# Mutating a helical minibinder against an actinomycete tautomerase

The target, a tautomerase enzyme from Actinomycetes, presented a chemically mixed site of helices and loops, where nonpolar side chains lay among charged and polar groups. The problem at such a surface is that covering a hydrophobic patch also strips water from its polar neighbors, which then need other partners.

Target sequence: MPMIDLYIPEGALSPEAERDLAERITTLMLKAEGAWPADEDVLAGSWALVHHTQIYAGGAPAAEPRYRVDAFAPQGLITEAVLDAEGPDHPRDPSRVFVFPLEIPERRWGWGGRLIGLEDVLTIVTGDAEQARETARERLAGLGR

Starting binder, 71 residues: SYRRAALDFNIAKIDKKKGKVNKEAFISVLEAAEFQGLLTEKQVKELRKEYEKHPNDGKKLAKLIYEAIKS

This is the structural model for those sequences.
Amino acid sequence: MPMIDLYIPEGALSPEAERDLAERITTLMLKAEGAWPADEDVLAGSWALVHHTQIYAGGAPAAEPRYRVDAFAPQGLITEAVLDAEGPDHPRDPSRVFVFPLEIPERRWGWGGRLIGLEDVLTIVTGDAEQARETARERLAGLGR
Amino acid sequence: SYRRAALDFNIAKIDKKKGKVNKEAFISVLEAAEFQGLLTEKQVKELRKEYEKHPNDGKKLAKLIYEAIKS
């Protein structure tokens, strides 16, 4: 699922740097789902939510910017993307970035008023709901899921 | 899981591709499978070689990916 939450301290990034970061992390997440290069429909369904926040570290206002990213992509690449967007205004310090690669269990994704799972995805690709149902059952059973 | 379903969706697009499979899209699927723990680095390297042998055969490429995942 291409859903990204970026938690950026208010004013920490220029608007241009923030836009570039959101685009870069969207690309990283689509690659981590095997969906790159992405077509227009995949891009339209790939959302990045930008949250401007105040961050406390150790119970006090953070002296240096701290970032949190919830995205299913390699944490090292996300961390690099954040530090690149921050630029030279602060020492390059990966410890100021938290990354949480979130997992969504089968049929825990609601879209279009329905819960979505492997069967629904395969129906979209194949156009054959009965075959998609049989294939999904087989793959989920084979994985003990 | 949704992440596995997304991967399966993109493997299915390779399976149905007529003509040359986009190399970047094929690599993306392999790296996603590796990131999800379904393929080893060695298997990814082997599958990249298979692409060079069969770049216009999406059905065969998708089959090879699934065989590697099962192994």
């Amino acid at each position: 699922m291409p859903m990204i939450d970026l938690y950026i301290p208010e004013g920490a990034l220029s608007p241009e740097a923030e836009r570039d970061l959101a685009e870069r992390i969207t690309t990283l997440m689509l690659k981590a789902e095997g969906a790159w290069p992405a077509d227009e429909d995949v891009l339209a369904g790939s959302w990045a939510l930008v949250h401007h926040t105040q961050i406390y570290a150790g119970g006090a206002p953070a002296a240096e910017p701290r970032y949190r990213v919830d995205a299913f992509a390699p944490q090292g690449l996300i961390t690099e993307a954040v530090l690149d967007a921050e630029g030279p205004d602060h020492p390059r310090d990966p410890s100021r970035v938290f990354v949480f690669p979130l997992e969504i269990p089968e049929r825990r994704w609601g879209w279009g008023g329905r819960l979505i799972g492997l069967e629904d995805v395969l129906t979209i690709v194949t156009g054959d709901a009965e075959q998609a149902r049989e294939t999904a059952r087989e793959r989920l059973a084979g994985l003990g899921r | 899981s949704y992440r596995r379903a997304a991967l399966d969706f993109n493997i299915a697009k390779i399976d149905k591709k007529k003509g040359k499979v986009n190399k970047e899209a094929f690599i993306s699927v392999l790296e996603a499978a590796e990131f999800q723990g379904l393929l080893t680095e060695k298997q990814v390297k082997e599958l990249r070689k298979e692409y060079e042998k069969h770049p216009n055969d999406g059905k065969k490429l998708a089959k090879l990916i699934y065989e590697a995942i099962k192994s």

All structures and binding effects described here were computed, and none was measured. Each mutant was made from the running best and compared with it, and every mutation was in the binder. The first running best was the starting design, which the modelling could not place reliably on the target.

## 1. Arg4 to Lys, Ala25 to Tyr, Gln36 to Trp

Changing Arg4 to Lys in helix 1, with Ala25 to Tyr and Gln36 to Trp in helix 2, was computed to be unfavorable. The mutant kept a positive charge at position 4 and gained aromatic surface, but its placement was as uncertain as its parent's, so no contact could explain the result.

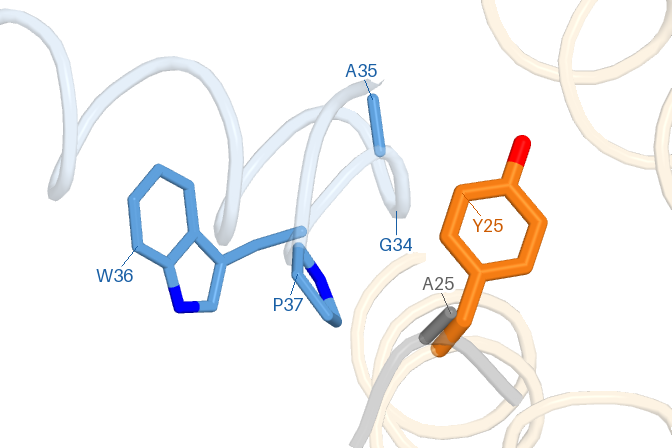
Ala25 to Tyr near target Gly34, Ala35, Trp36 and Pro37, with the old side chain in gray, the new one in orange and target residues in blue. These views use one predicted model apiece and draw its polar contacts as dashes; the text follows the consensus of the predictions, so the two can differ.

## 2. Ala32 to Leu, Phe35 to Val, Gln36 to Met

The helix 2 mutations Ala32 to Leu, Phe35 to Val and Gln36 to Met were together predicted to weaken binding. They traded an aromatic ring and an amide for aliphatic or sulfur-containing groups and enlarged a small residue. No dependable binding mode emerged, and their separate effects remained unknown.

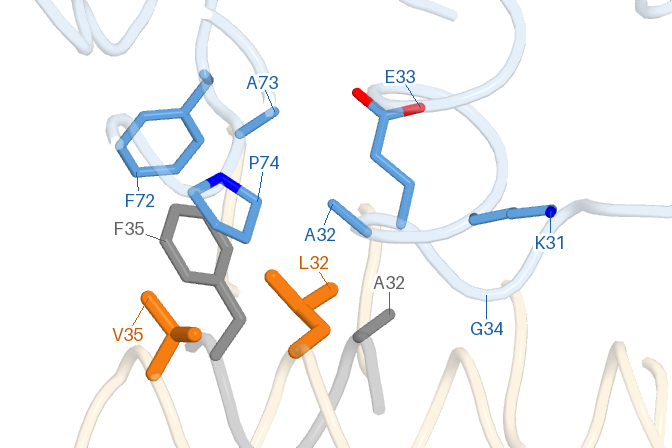
Phe35 to Val and Ala32 to Leu, with target Ala32, Glu33, Phe72 and Pro74.

## 3. Arg3 to Lys

Arg3 to Lys, in helix 1, was predicted to be damaging. Lysine preserves the charge but lacks arginine's flat guanidinium group. With neither design convincingly docked, it was unclear whether that difference mattered at the interface.

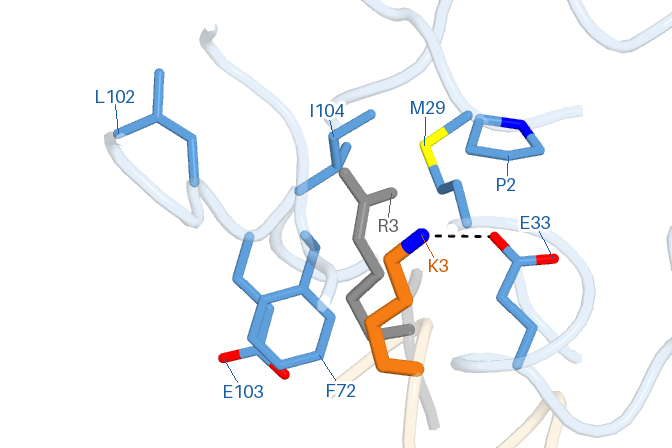
Arg3 to Lys beside target Pro2, Glu33, Phe72 and Ile104.

## 4. Asn10 to Gly

Asn10 to Gly, also in helix 1, was computed to be unfavorable. Glycine removes a hydrogen-bonding amide and tends to loosen a helix. Either might have contributed, but there was still no trustworthy complex in which to check.

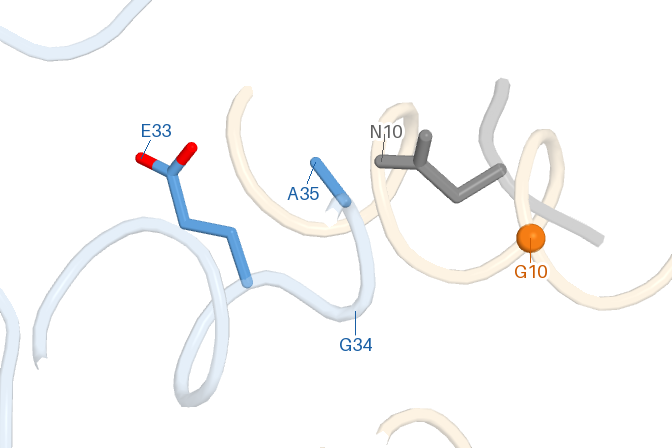
Asn10 to Gly near target Glu33, Gly34 and Ala35.

## 5. Leu7 to Trp

With Leu7 to Trp in helix 1, the modelled interface improved, and the binder took up a credible position on the target. The new indole only grazed target Glu33, so direct contact explained little. It may instead have helped to arrange the binder's own helices. This mutant became the running best.

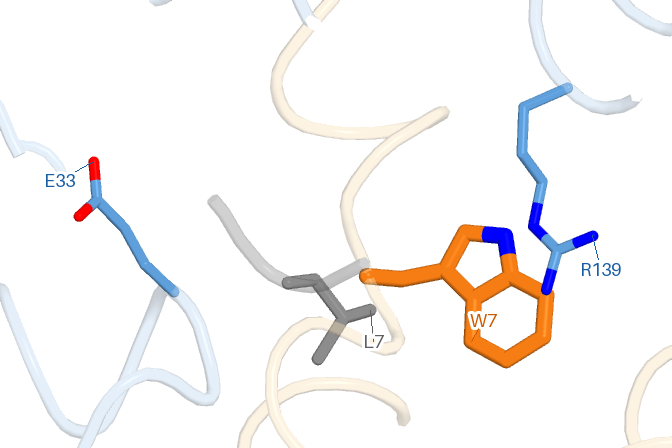
Leu7 to Trp with target Glu33 and Arg139.

## 6. Phe35 to Tyr

Phe35 to Tyr, in helix 2, was predicted to be severely damaging. The phenyl ring had rested against target Ala32, Phe72, Ala73 and Pro74, a largely nonpolar patch. With the hydroxyl added, the binder no longer docked reliably. A hydroxyl in such surroundings needs a hydrogen-bond partner, and in this background it may not have reached one.

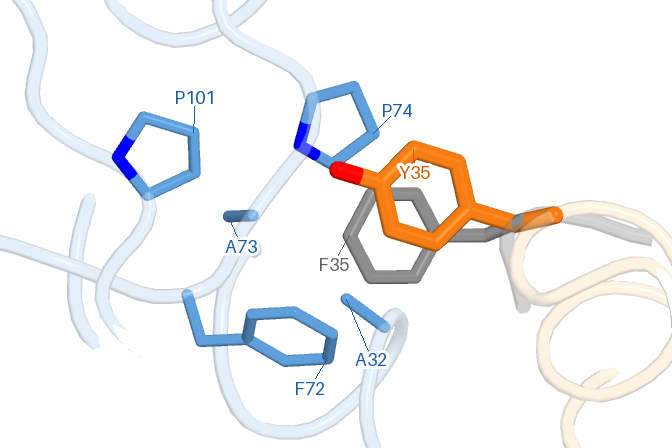
Phe35 to Tyr beside target Ala32, Phe72, Ala73 and Pro74.

## 7. Arg3 to Ser

Arg3 to Ser was predicted to weaken binding. The binder's arginine had formed a salt bridge with target Glu33 while lying against target Pro2, Phe72 and Ile104. Serine has neither that charge nor that reach, and the mutant's placement became uncertain. At this stage the arginine seemed to help hold the start of helix 1 in place.

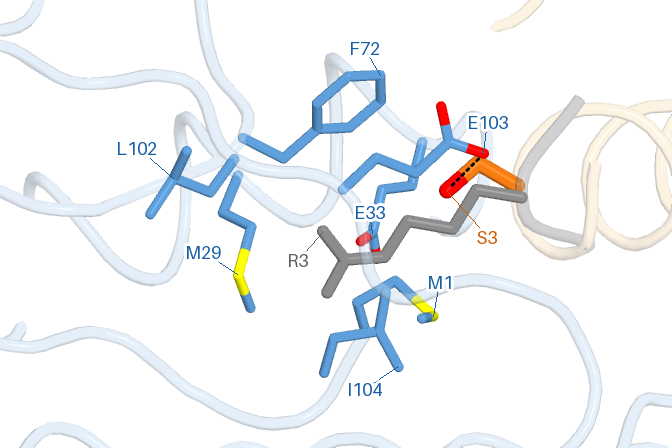
Arg3 to Ser with target Glu33, Phe72, Glu103 and Ile104.

## 8. Arg3 to Ser, Ser28 to Asn, Tyr66 to Glu

The modelled interface deteriorated when Arg3 to Ser was combined with Ser28 to Asn in helix 2 and Tyr66 to Glu in helix 4. Binder Ser28 had hydrogen-bonded to the backbone of target Trp36, and Tyr66 had brushed target Arg139. No clear binding mode remained. Since Arg3 to Ser was unfavorable alone, the result said little about the other mutations.

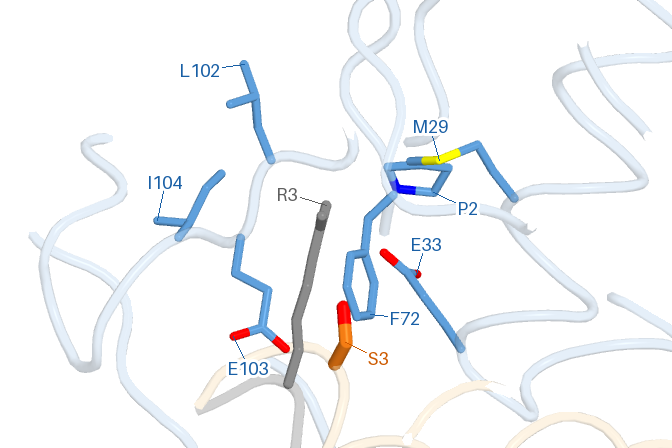
Arg3 to Ser near target Pro2, Glu33, Phe72 and Ile104.

## 9. Ala6 to His, Lys16 to Ser, Ala32 to Leu

Ala6 to His and Lys16 to Ser in helix 1, with Ala32 to Leu in helix 2, were computed to be highly unfavorable. Binder Ala6 had lightly touched target Glu33, binder Ala32 had sat against target Ala32 and Glu33, and Lys16 had formed a salt bridge with target Asp128. The mutant could not be placed with confidence. Crowding around Glu33 and loss of the charge pair were both plausible causes, but neither was tested alone.

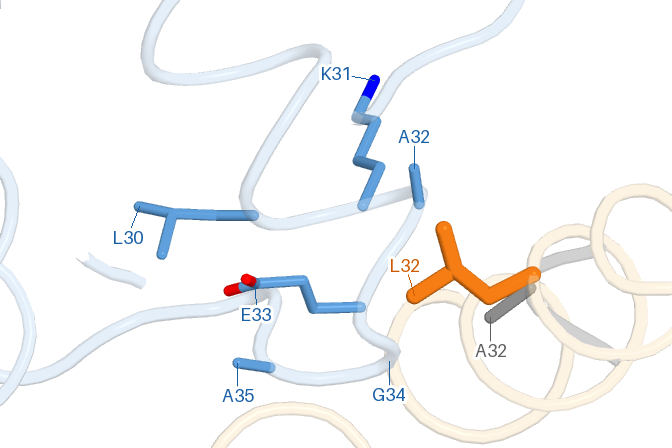
Ala32 to Leu, overlaid on the earlier design's pose, with target Lys31, Ala32, Glu33 and Gly34.

## 10. Tyr2 to Lys

Tyr2 to Lys, at the start of helix 1, was predicted to weaken binding greatly. The tyrosine had packed against target Ile104, and their backbones had shared a hydrogen bond. Lysine can offer the same backbone atoms, yet reliable docking was lost. This suggested that the ring supplied packing that a flexible, charged chain could not.

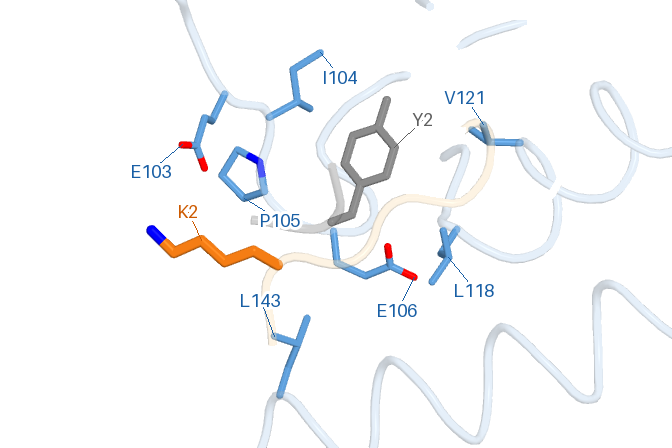
Tyr2 to Lys, overlaid on the earlier design's pose, with target Glu103, Ile104, Pro105 and Leu118.

## 11. Ser1 to Lys

The modelled interface deteriorated sharply with Ser1 to Lys, at the binder's N-terminus. Serine had hydrogen-bonded to target Glu103. Lysine might seem a natural partner for that acid, but the mutant had no well-defined position on the target. A short polar group may have fitted better here, and serine is also good at capping the start of a helix.

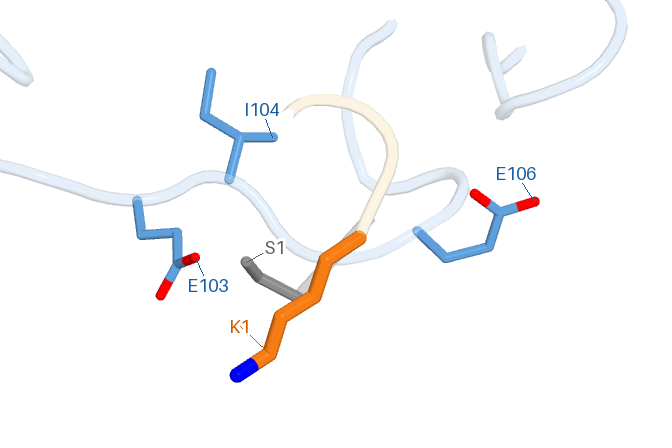
Ser1 to Lys beside target Glu103, Ile104 and Glu106.

## 12. Tyr2 to Phe, Arg3 to Tyr, Ser28 to Glu

Together, Tyr2 to Phe, Arg3 to Tyr and Ser28 to Glu were predicted to be very damaging, and the docking became unreliable. Phenylalanine kept the ring that had met target Ile104, though without its hydroxyl. Tyrosine at position 3 could not form the salt bridge with target Glu33, and glutamate placed a charge where serine had bonded to the backbone of target Trp36. Any of these could have contributed.

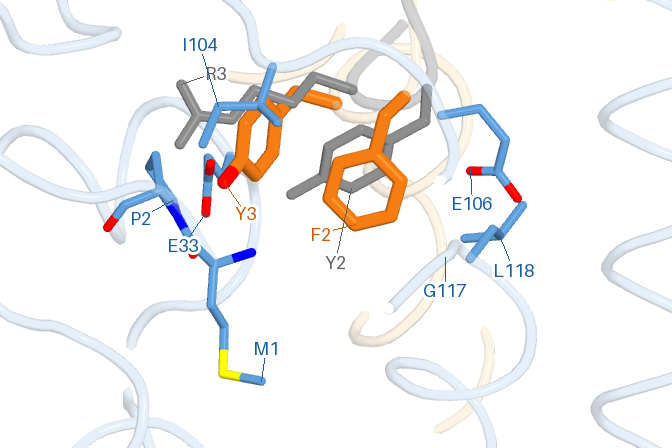
Arg3 to Tyr and Tyr2 to Phe, with target Met1, Pro2, Glu33 and Ile104.

## 13. Asp8 to Glu, Ser28 to Asn, Phe35 to Tyr

Asp8 to Glu in helix 1, with Ser28 to Asn and Phe35 to Tyr in helix 2, was predicted to strengthen binding greatly. Glu8 retained the aspartate's salt bridge and packing with target Arg139, and its longer chain also reached target Leu118. Where serine had bonded only to the backbone of target Trp36, Asn28 bonded to the backbones of target Lys31, Ala35 and Trp36 and packed against Lys31, Gly34 and Trp36. An amide can both donate and accept hydrogen bonds, which suits an exposed stretch of main chain. Tyr35 kept the phenylalanine's packing and added a hydrogen bond to the backbone of target Ala73.

Elsewhere, the backbone of binder Ser1 bonded to target Glu106, Ala5 met target Trp109, and Ala12 met target Val125. Binder Asn10 lost a hydrogen bond to the backbone of target Gly34, and Lys16 lost its salt bridge with target Asp128.

Because Phe35 to Tyr had been so unfavorable alone, the accompanying mutations may have shifted the binder enough to give the hydroxyl a partner. No single mutation could be credited, and all three were carried into the running best.

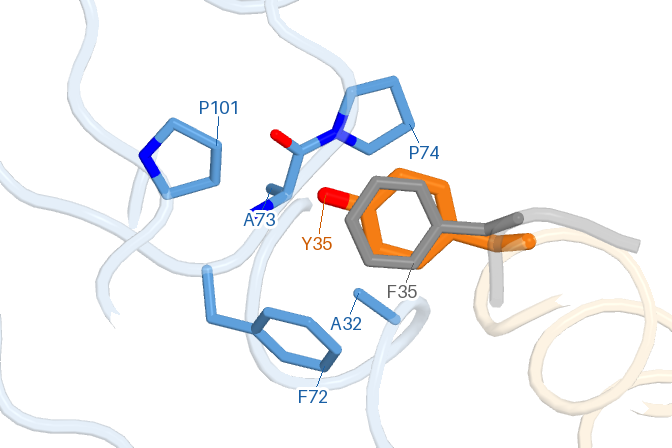
Phe35 to Tyr with target Ala32, Phe72, Ala73 and Pro74.

## 14. Arg3 to Ser

In the new background, Arg3 to Ser was computed to be favorable. By now the arginine's salt bridge was with target Glu103 rather than Glu33, and it packed against Glu103 and Phe72. Serine kept contact with Phe72 and hydrogen-bonded to Glu103 through both its side chain and its backbone. Binder Val29 lost its packing against target Gly34.

The reversal from mutant 7 suggested that arginine had become dispensable once the rest of the interface was better supported, allowing a small residue to fit closely beside Glu103. This mutant became the running best.

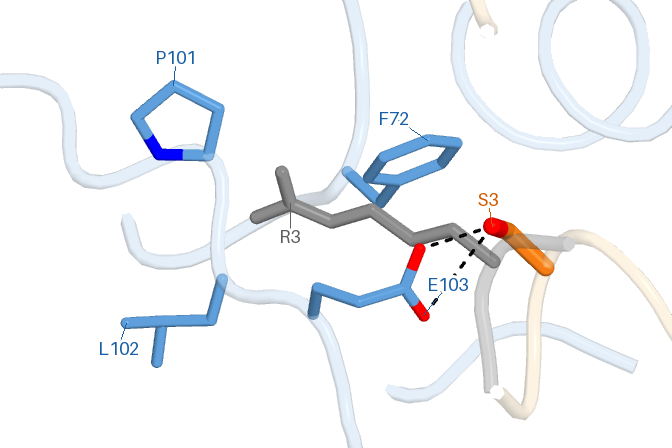
Arg3 to Ser beside target Phe72, Pro101, Leu102 and Glu103.

## 15. Ala25 to Leu

Ala25 to Leu, in helix 2, was predicted to weaken binding substantially. Alanine had only skimmed target Trp36 and Pro37. Leucine packed against Pro37, and binder Tyr2 gained contact with target Glu33, but binder Asn10 lost the hydrogen bond it had been making to the Glu33 backbone. The added bulk may have nudged the binder out of register, at a cost greater than the gain in packing.

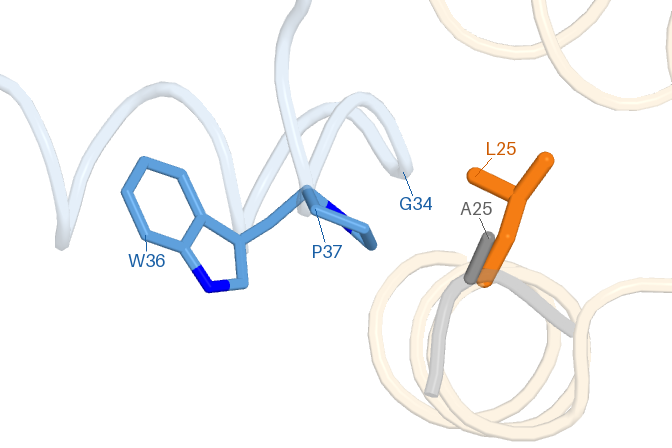
Ala25 to Leu near target Gly34, Trp36 and Pro37.

## 16. Val29 to His

The modelled interface deteriorated markedly with Val29 to His in helix 2. Both side chains made only glancing contact with target Gly34, so the local contacts did not explain the drop. Binder Asn10 again lost its bond to the backbone of target Glu33, hinting that the larger, polar ring disturbed the fit along this stretch.

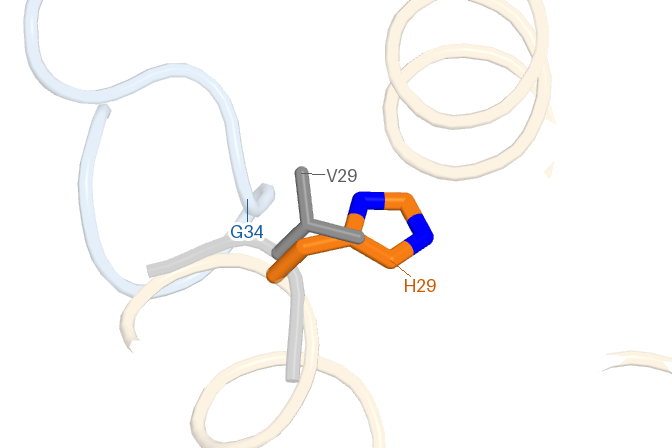
Val29 to His beside target Gly34.

## 17. Glu24 to Tyr, Ala32 to Ile, Tyr35 to Glu

The helix 2 combination of Glu24 to Tyr, Ala32 to Ile and Tyr35 to Glu was computed to be strongly unfavorable. Glu24 had hydrogen-bonded to target Trp36 and packed against Pro37, binder Ala32 had fitted against target Ala32 and Glu33, and Tyr35 had covered the patch around target Phe72. No credible complex remained. Putting a carboxylate on that nonpolar patch was a likely liability, as was the bulk of isoleucine, but the effects could not be separated.

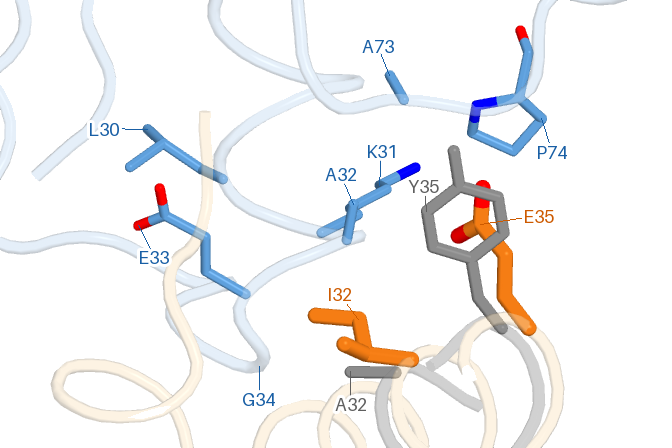
Tyr35 to Glu and Ala32 to Ile, overlaid on the earlier design's pose, with target Ala32, Glu33, Ala73 and Pro74.

## 18. Ala5 to Ser, Asn10 to Phe, Asn28 to Trp

Ala5 to Ser and Asn10 to Phe in helix 1, with Asn28 to Trp in helix 2, were predicted to be heavily damaging. Ala5 had packed against target Leu118 and Val121. Asn10 had bonded to the backbone of target Glu33 and lain against Gly34 and Ala35, while Asn28 had bonded to the backbones of target Lys31, Ala35 and Trp36. The mutant lost its defined placement, perhaps because it put a hydroxyl against nonpolar residues and bulky rings against main chain that needed hydrogen bonds.

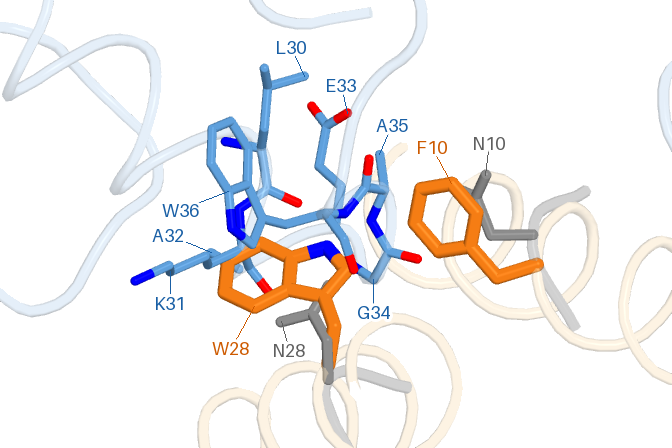
Asn28 to Trp and Asn10 to Phe, overlaid on the earlier design's pose, with target Lys31, Glu33, Gly34, Ala35 and Trp36.

## The resulting design and what the target wants

Mutant 14 was the best design overall, carrying Arg3 to Ser, Leu7 to Trp, Asp8 to Glu, Ser28 to Asn and Phe35 to Tyr. Its modelled interface was greatly improved over the start and was predicted with confidence.

Final sequence: SYSRAAWEFNIAKIDKKKGKVNKEAFINVLEAAEYQGLLTEKQVKELRKEYEKHPNDGKKLAKLIYEAIKS

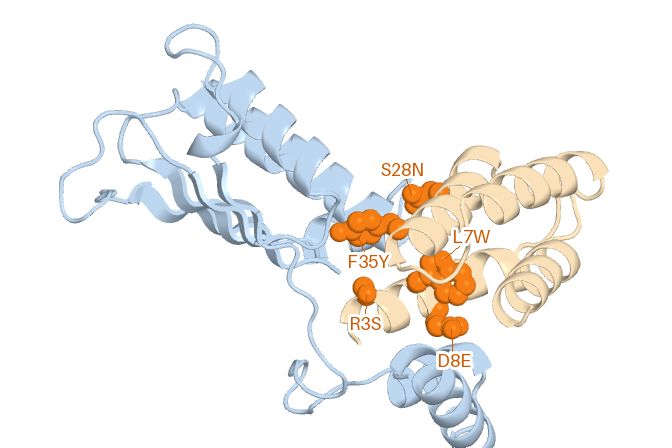
The whole final complex, with the target in pale blue, the binder in pale orange and the side chains that differ from the start as orange spheres.

At the binder's N-terminus, the predictions favored an aromatic residue flanked by small polar ones. Tyr2 packed among target Met1, Pro2, Ile104 and Trp109, while Ser1 and Ser3 hydrogen-bonded to target Glu106 and Glu103, respectively. Farther along helix 1, nonpolar Ala5, Phe9 and Ala12 covered target Leu118, Val121 and Val125. Binder Glu8 supplied an acid for target Arg139, which Tyr66 also engaged. Trp7 was favored despite having no clear target contact in the final model.

Along the target stretch from Lys31 to Pro37, the predictions favored hydrogen-bonding side chains, with binder Asn10, Asn28 and Gln36 reaching the main chain and Glu24 bonding to target Trp36. The neighboring patch around target Phe72 and Pro74 suited an aromatic ring at binder position 35.

The predictions disfavored lysine at binder positions 1 and 2 and added bulk at 25 and 29. Enlarging binder Ala32 also looked risky, although it was only tried alongside other mutations. Ser3 and Tyr35 appeared in favored designs only with Glu8 and Asn28 present, so the predictions supported keeping these residues together.